# Shaping a minibinder for tRNA dimethylallyltransferase

The starting design was a 65-residue minibinder with three helices, set against tRNA dimethylallyltransferase. Its second and third helices supplied most of the interface, combining aromatic packing with acidic side chains that met the target's lysines and arginines. All structures and effects on binding here are a model's predictions, not measurements.

Target sequence: MQKVLAIVGPTAIGKTDLAISLAQKLNGEIISGDSMQVYQEVEVGTAKATKEEQAKVKHYLVDNRSVFDEYSVKDFVDEAKKAISEVAKKGKLPILVGGTGFYVNALLNEMQLGERNDEERGTSQKWEDYLKENGAEKLWQILNEKDPTAAAKIPVPNSRRTMRALTVIDRTGKKFSEQQKKIKPRYDYLIIGLNSDRQEIYRRINLRVDKMMGKGMLEEAKFIYDNRDKEHQILQAIAYKEFFPYFDGEKSLEDCVTQLKTASRRYAKRQLTYFRNQLPIQWFDPLNDLECEQKIINKVREWENG

Starting binder: DIDDQLDRLQSLLDNGDDDNVILRAFFKFFFSLMYDFDDDDDDDDDFFIDFVDFAEELYSRFERR

Here is the predicted structure of the unmutated complex.
């Protein structure tokens, strides 16, 4: 099974520099797992490796699409598989770096859920009807009686999660808290996660936004805004849409920069939540651990030899 | 809005719609979830993961078509 190293973590944690250093020391090449770094027309808002950084190590899935193209998760998976094969043919280690958690998961795993059919939909309707008639608290109390461990983790207002747990219990005859998620790897992968103090990550995110403004971010955002009727995924991503109210004359530039900072911090939190819950991660702290890189190298060498 | 997008995605899969229509719906849903989901405290992480789990289940159905 092909070995793939993945390096994941929130924006501004220093993923790019660490990944390049690791690729040089481990004889690897980099495949971007970020859904925005493919776009040729934008640089500043994407955290894309610079040309100087790319000169140190080959990068795949950077600058290979236009903002005017559609780019799906299927396109990413198909192209990343090709890049992995190309790197492997050179006798080098494929190193996936980023970013977009669902895309990373869809590449690395065949998502193995039990087959879903009309039976589960009918069971869900039963609980939807109960919710409509009785409310979220009473629905939650049913779950709490059947599976107090699951209920303890579900906020009472989160009726979708309560209904999901009850539906799974009905289908399987087992507690939701005792279910095991099946993962079928496509590759022999090792996933390195970068994390550190949350407030330091937020401080670095805020500083990165300020640096973007000094590097032509507003001009990039103007280009995206002016062409918005011909664009697709870039319009929904964080970075450019936050400036649209400024160009519409609705908000000051300062307000839009503040909003971008807030959105970026929320996105970083969601990235970390996704990775903690959806993928098997070996976590390292690159900001507080002076030996972080060496510890990662040691872990990779163990995995390569195991 | 997120609920409506998830319902649409499930309906598209149930009806056997065109692959590109379904993929656009997946993109719209996941990017709304990752970029626009209002999650201001730690309890809202559980809502976020529920939506992720549902959508990945639906993606497994799409992939097996």
């Amino acid at each position: 099974m092909q070995k793939v190293l993945a390096i994941v973590g929130p924006t501004a944690i220093g993923k790019t520099d660490l990944a390049i250093s690791l690729a040089q020391k481990l004889n690897g090449e980099i495949i971007s797992g970020d859904s925005m770094q493919v776009y040729q027309e934008v640089e500043v808002g994407t955290a894309k490796a610079t040309k100087e950084e790319q000169a140190k190590v080959k990068h795949y899935l950077v600058d290979n699409r236009s903002v005017f193209d559609e780019y799906s998760v299927k396109d990413f998976v198909d192209e990343a598989k090709k890049a992995i094969s190309e790197v492997a043919k050179k006798g080098k280690l494929p190193i996936l770096v980023g970013g977009t958690g669902f895309y990373v998961n869809a590449l690395l795993n065949e998502m193995q859920l039990g087959e879903r059919n009309d039976e589960e939909r009918g069971t869900s309707q039963k609980w939807e009807d109960y919710l409509k008639e009785n409310g979220a608290e009473k629905l939650w109390q049913i779950l709490n009686e059947k599976d107090p461990t699951a209920a303890a983790k579900i906020p009472v207002p989160n009726s979708r999660r309560t209904m999901r747990a009850l539906t799974v219990i009905d289908r399987t005859g087992k507690k939701f808290s005792e279910q095991q998620k099946k993962i079928k790897p496509r590759y022999d992968y090792l996933i390195i996660g970068l994390n550190s103090d949350r407030q330091e990550i937020y401080r670095r995110i805020n500083l990165r936004v300020d640096k973007m403004m000094g590097k032509g971010m507003l001009e990039e955002a103007k280009f995206i805004y002016d062409n918005r009727d011909k664009e697709h995924q870039i319009l929904q991503a964080i970075a450019y849409k936050e400036f649209f109210p400024y160009f519409d004359g609705e908000k000051s530039l300062e307000d839009c920069v503040t909003q971008l900072k807030t959105a970026s911090r929320r996105y970083a939190k969601r990235q970390l939540t996704y990775f903690r819950n959806q993928l098997p991660i070996q976590w390292f702290d690159p900001l507080n651990d002076l030996e972080c890189e060496q510890k990662i190298i040691n872990k990779v060498r163990e995995w390569e030899n195991g | 809005d997120i609920d409506d997008q998830l319902d649409r995605l499930q309906s598209l899969l149930d009806n056997g719609d065109d692959d590109n229509v379904i993929l656009r719906a997946f993109f719209k849903f996941f990017f709304s979830l990752m970029y626009d989901f209002d999650d201001d405290d730690d309890d809202d992480d559980d809502f976020f993961i529920d939506f992720v789990d549902f959508a990945e289940e639906l993606y497994s159905r799409f992939e097996r078509r």

Each step mutated the parent, meaning the best design so far. Residues numbered up to 65 below are the binder's, and higher numbers are the target's.

## The main helices and the edge of helix 1

Step 1 made I49M, E56S and Y59A in helix 3, and the complex was predicted to form far less readily. Originally, I49 lay against the target's T273 and N277, and Y59 against V73 and F102. E56 hydrogen-bonded to N105, Y274 and Q278 and paired with K181. Shortening two well-connected side chains plausibly removed support, but the mutant could not be placed reliably enough to tell.

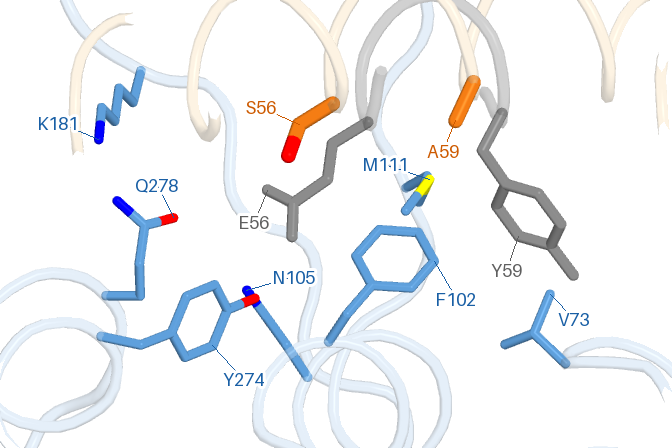
E56S and Y59A near the target's V73, F102, N105 and K181, with old side chains gray, new ones orange and target residues blue. Throughout, dashed lines are the polar contacts of just the one model drawn; a bond that most other predictions lack is treated as absent in the text.

Step 2, with D14E, F27Y and E56Y, brought a steep decline in predicted affinity. Position 14 lost its salt bridge to R121, while Y27 added a hydrogen bond to the backbone of Q233. Y56 rested on M111 but made none of the glutamate's polar contacts, a likely cost.

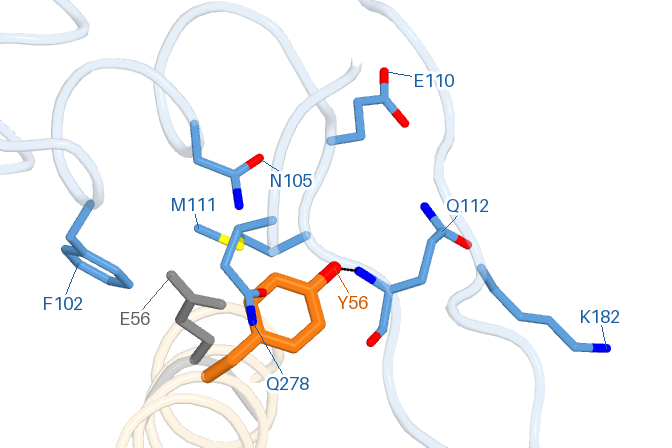
E56Y among the target's F102, N105, M111 and Q278.

According to the model, D3E in step 3 left binding essentially unaffected. Either acid formed a salt bridge from helix 1 to the target's R160, so the extra length apparently mattered little.

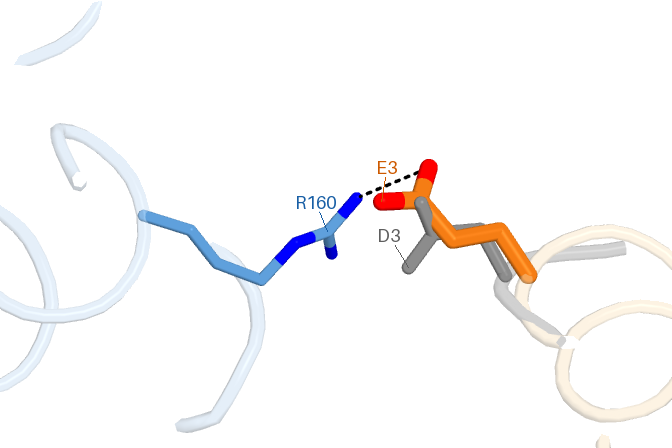
D3E beside the target's R160.

In step 4, introducing F27D and D53N increased the predicted affinity, and this design became the parent. In helix 2, F27 had simply leaned on Q233, whereas D27 touched S72 and hydrogen-bonded to Y103 and Q233, suggesting that the site suited a small hydrogen-bond acceptor. N53 kept the bond to Q278 but gave up the salt bridge to K181. Neither mutation was tested alone.

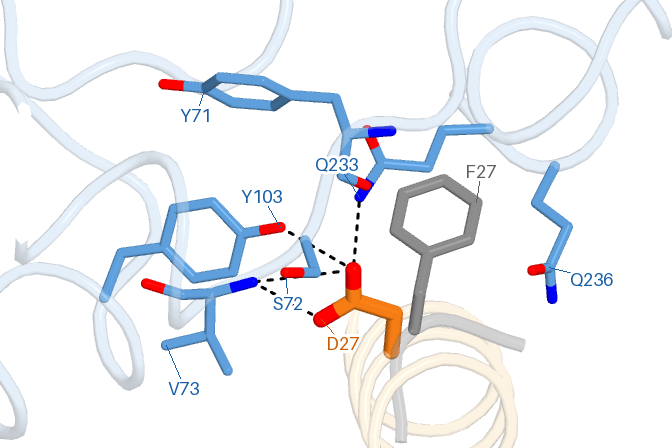
F27D near the target's S72, Y103 and Q233.

## The target's loop around M111 and the rim

With K28L and S60D in step 5, the binder appeared in the model to bind less tightly. Position 28 only grazed Q236 either way. S60 had hydrogen-bonded to the backbone of M111 and L113, and D60 lost both bonds. A charge pressed against these hydrophobic residues may have been unfavorable.

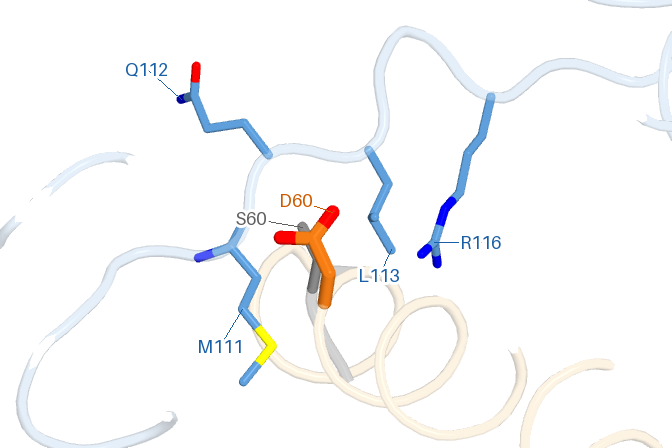
S60D against the target's M111, Q112 and L113.

Following D3Y and R64T in step 6, the binder was expected to bind about as strongly as its parent. Y3 still lay against R160, though without the backbone hydrogen bond, and T64 largely withdrew from L113. Both contacts seemed peripheral.

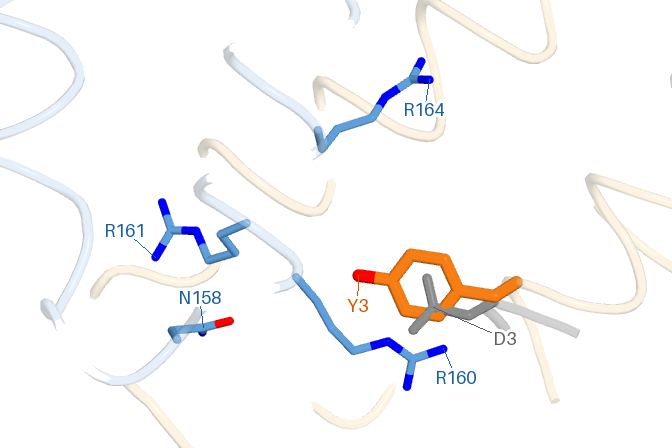
D3Y near the target's R160 and R161.

Step 7 combined K28P, E56L and R61H, and the complex was predicted to form much less readily. H61 stayed on L113, and P28 settled against Q236, although proline can strain a helix. L56 packed against F102, N105, A106 and M111, but leucine cannot replace a carboxylate's hydrogen bonds or salt bridge. Either the proline or the leucine could have been costly.

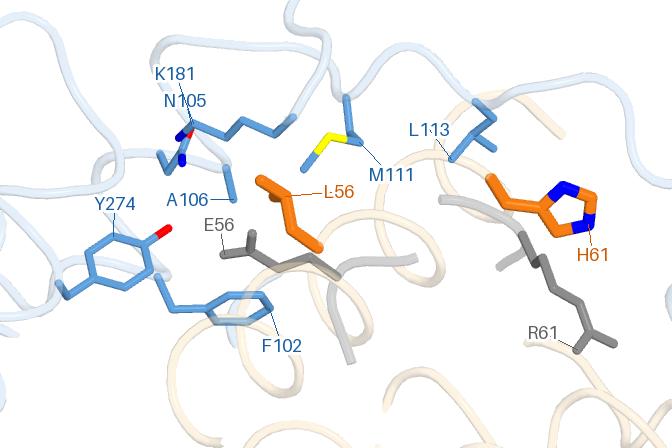
E56L and R61H with the target's F102, N105, M111, L113 and K181.

## Contacts with the target's helix around R270

Step 8, D36S with I49M, showed no real departure from the parent in computed affinity. S36 gave up the salt bridge to K241, while M49 kept the isoleucine's contacts with T273 and N277 and also reached Q278. This tolerance suggested that I49M was not the main problem in step 1.

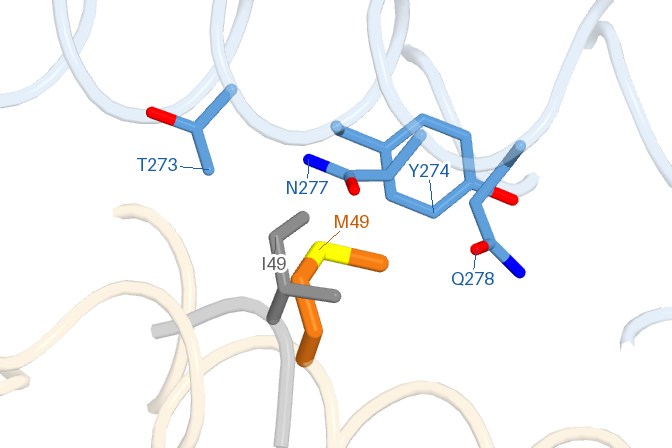
I49M beside the target's T273, N277 and Q278.

According to the model, D3N and E56Y in step 9 sharply decreased binding. N3 remained against R160 but lost its backbone hydrogen bond. Y56 packed against F102, N105, M111 and K181, again without the glutamate's polar bonds. Since position 3 had tolerated other replacements, E56Y was the likelier cause.

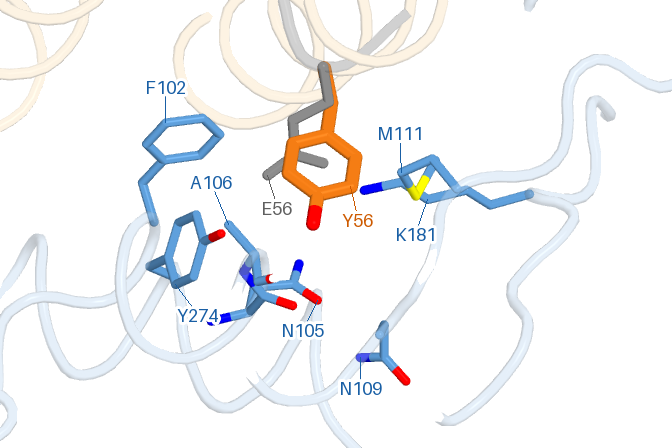
E56Y among the target's F102, N105, M111 and K181.

Introducing L33I and D50E in step 10 left the predicted affinity about the same. Position 33 still only brushed R270, and position 50 still rested on F176, as might be expected of conservative replacements.

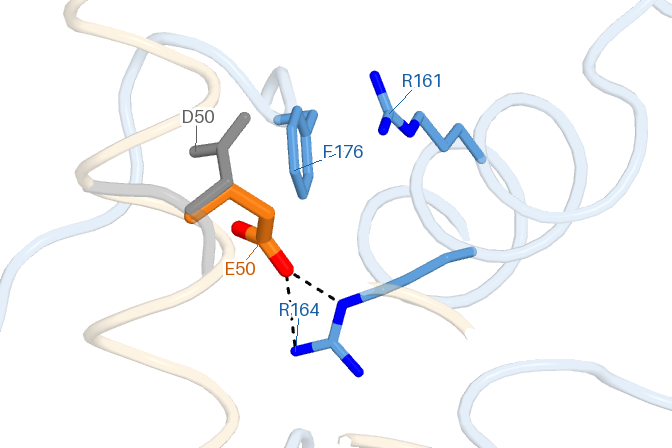
D50E near the target's R161, R164 and F176.

## The target's loops around Q236 and L113

With Y35R alone in step 11, the modelled binder appeared to bind more tightly, and it became the parent. The tyrosine in helix 2 had packed against Q236, A237, I238 and Y267. Arginine kept the I238 contact and the backbone bond to R270, hydrogen-bonded to the backbone of Q236 and A237, and paired with E242. Its long, positive side chain probably suited these carbonyls and the nearby acid, even though D36 lost its salt bridge to K241.

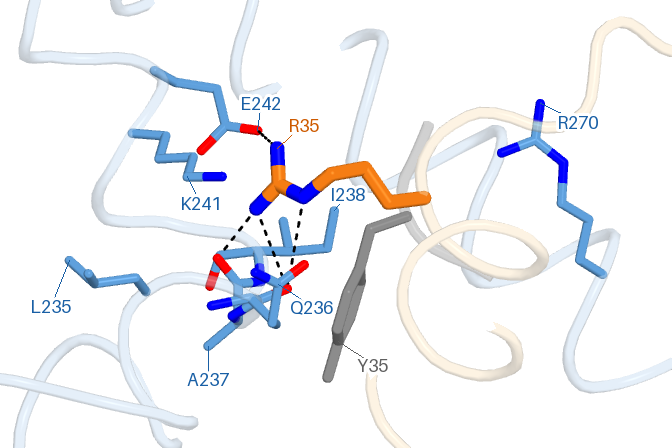
Y35R with the target's Q236, A237, I238 and E242.

Following R61K in step 12, predicted binding was about as strong as before. The arginine had scarcely reached L113, whereas lysine lay against it and paired with D118. Salt bridges exposed to water often add little, which may have applied here.

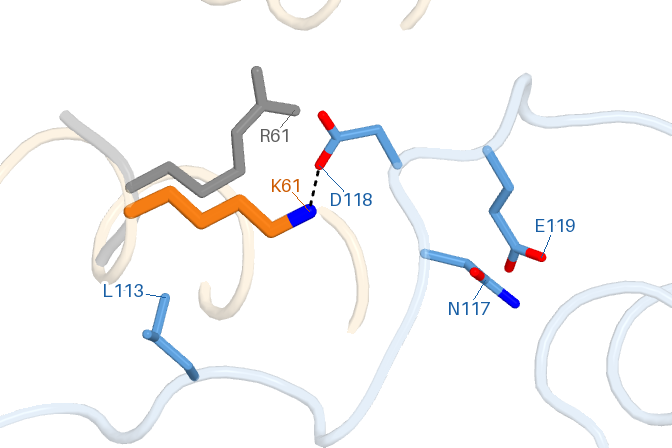
R61K near the target's L113 and D118.

## Along helix 3 and the loop before it

With F48E, F54K and E56H in step 13, the complex was expected to form far less readily. F48 had packed against R270, T273 and Y274, and E48 traded that for a salt bridge to R270. Position 54 left R121, and its lysine only skimmed the like-charged R164. H56 bonded to the backbone of N109 but lost the glutamate's polar partners. Any of these could have contributed.

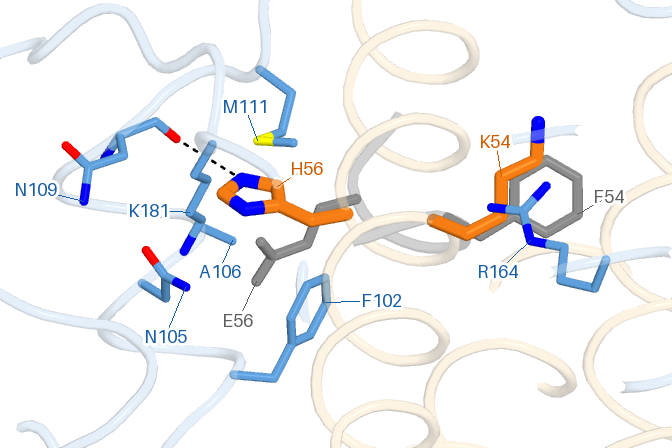
E56H and F54K with the target's N105, N109, R164 and K181.

Step 14, D39L with F54E, showed no clear change in predicted affinity. In the binder's loop, L39 exchanged salt bridges to K269 and R270 for packing and a backbone hydrogen bond. E54 moved from R121 to pair with R164, while D45 lost its bonds to K269 and T273. Gains and losses may have cancelled.

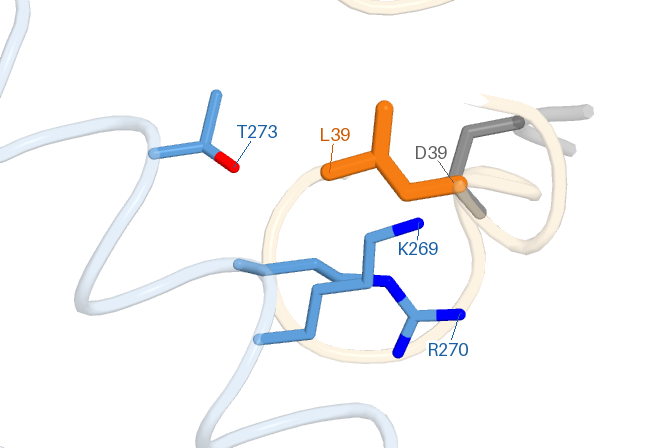
D39L against the target's K269, R270 and T273.

According to the model, E57K, L58I and R61K in step 15 decreased binding. Position 57 exchanged contact with G114 for a hydrogen bond to the backbone of R116. Position 58 remained off the interface, and K61 lay against L113. R61K had been neutral alone, which pointed toward the other two mutations, but the contacts offered no clear explanation.

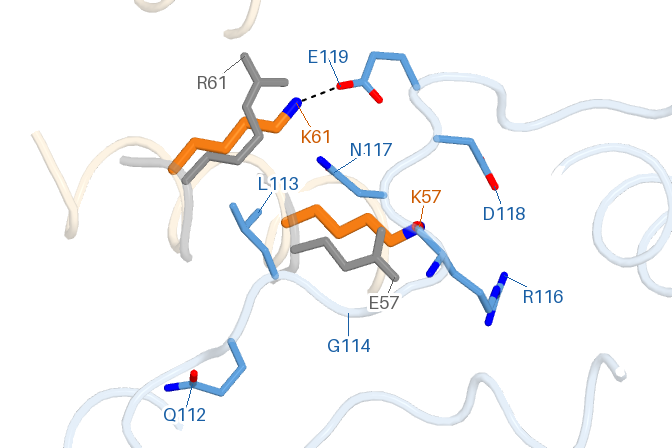
E57K and R61K beside the target's L113, G114 and R116.

In step 16, introducing D45E, F54E and S60A increased the predicted affinity, and all three were kept. E45 retained R276 as a salt-bridge partner, lost K269, and shifted its hydrogen bond from T273 to N277. E54 again paired with R164. A60 still fitted against M111, Q112 and L113, suggesting that the serine's hydrogen bond was dispensable. The gain could not be assigned to one mutation.

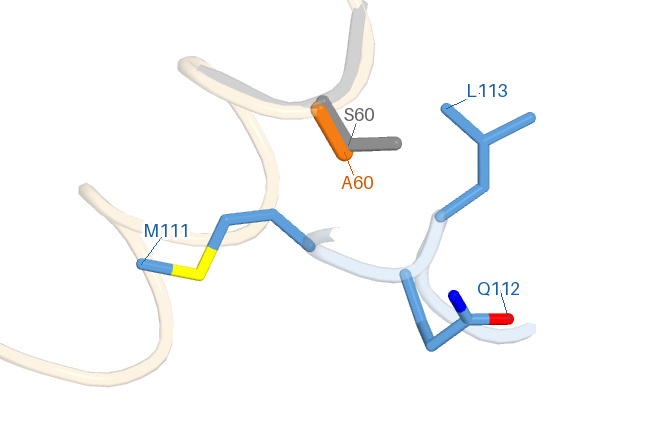
S60A against the target's M111, Q112 and L113.

## The interface as a whole

The best design carried F27D, Y35R, D45E, D53N, F54E and S60A. It was predicted to bind far better than the starting design, with a confidently modelled interface.

Final binder: DIDDQLDRLQSLLDNGDDDNVILRAFDKFFFSLMRDFDDDDDDDEDFFIDFVNEAEELYARFERR

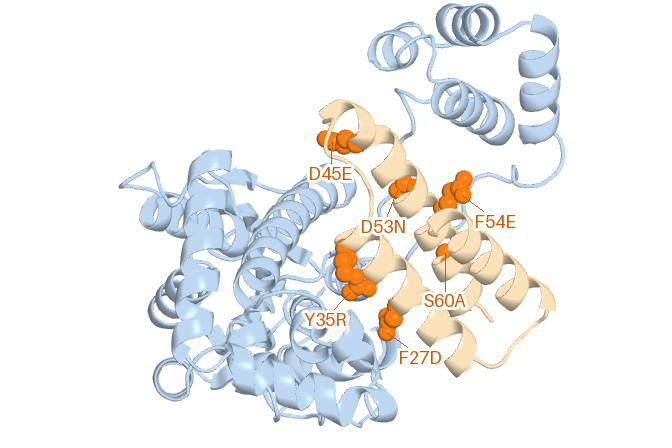
The final complex, with the target pale blue, the binder pale orange and side chains that differ from the start as orange spheres.

The predictions favored keeping glutamate at binder position 56, where it met the target's N105, K181, Y274 and Q278. Every design replacing it fared far worse, although each carried other mutations too. Around it, F30, F31, M34, F48 and Y59 supplied hydrophobic packing against target residues including F102, Y103, Y267 and Y274.

Arginine at 35, facing the Q236 loop, was the only gain traced to a single mutation. The favored combinations also placed aspartate at 27 near Y103 and Q233, asparagine at 53 near Q278, glutamates at 45 and 54 near R276 and R164, and a small, uncharged residue at 60. Positions 3 and 61 appeared more forgiving. The predictions argued chiefly against trading the polar network at 56 for packing, and more tentatively against aspartate at 60 or removing the aromatic rings at 48 and 59.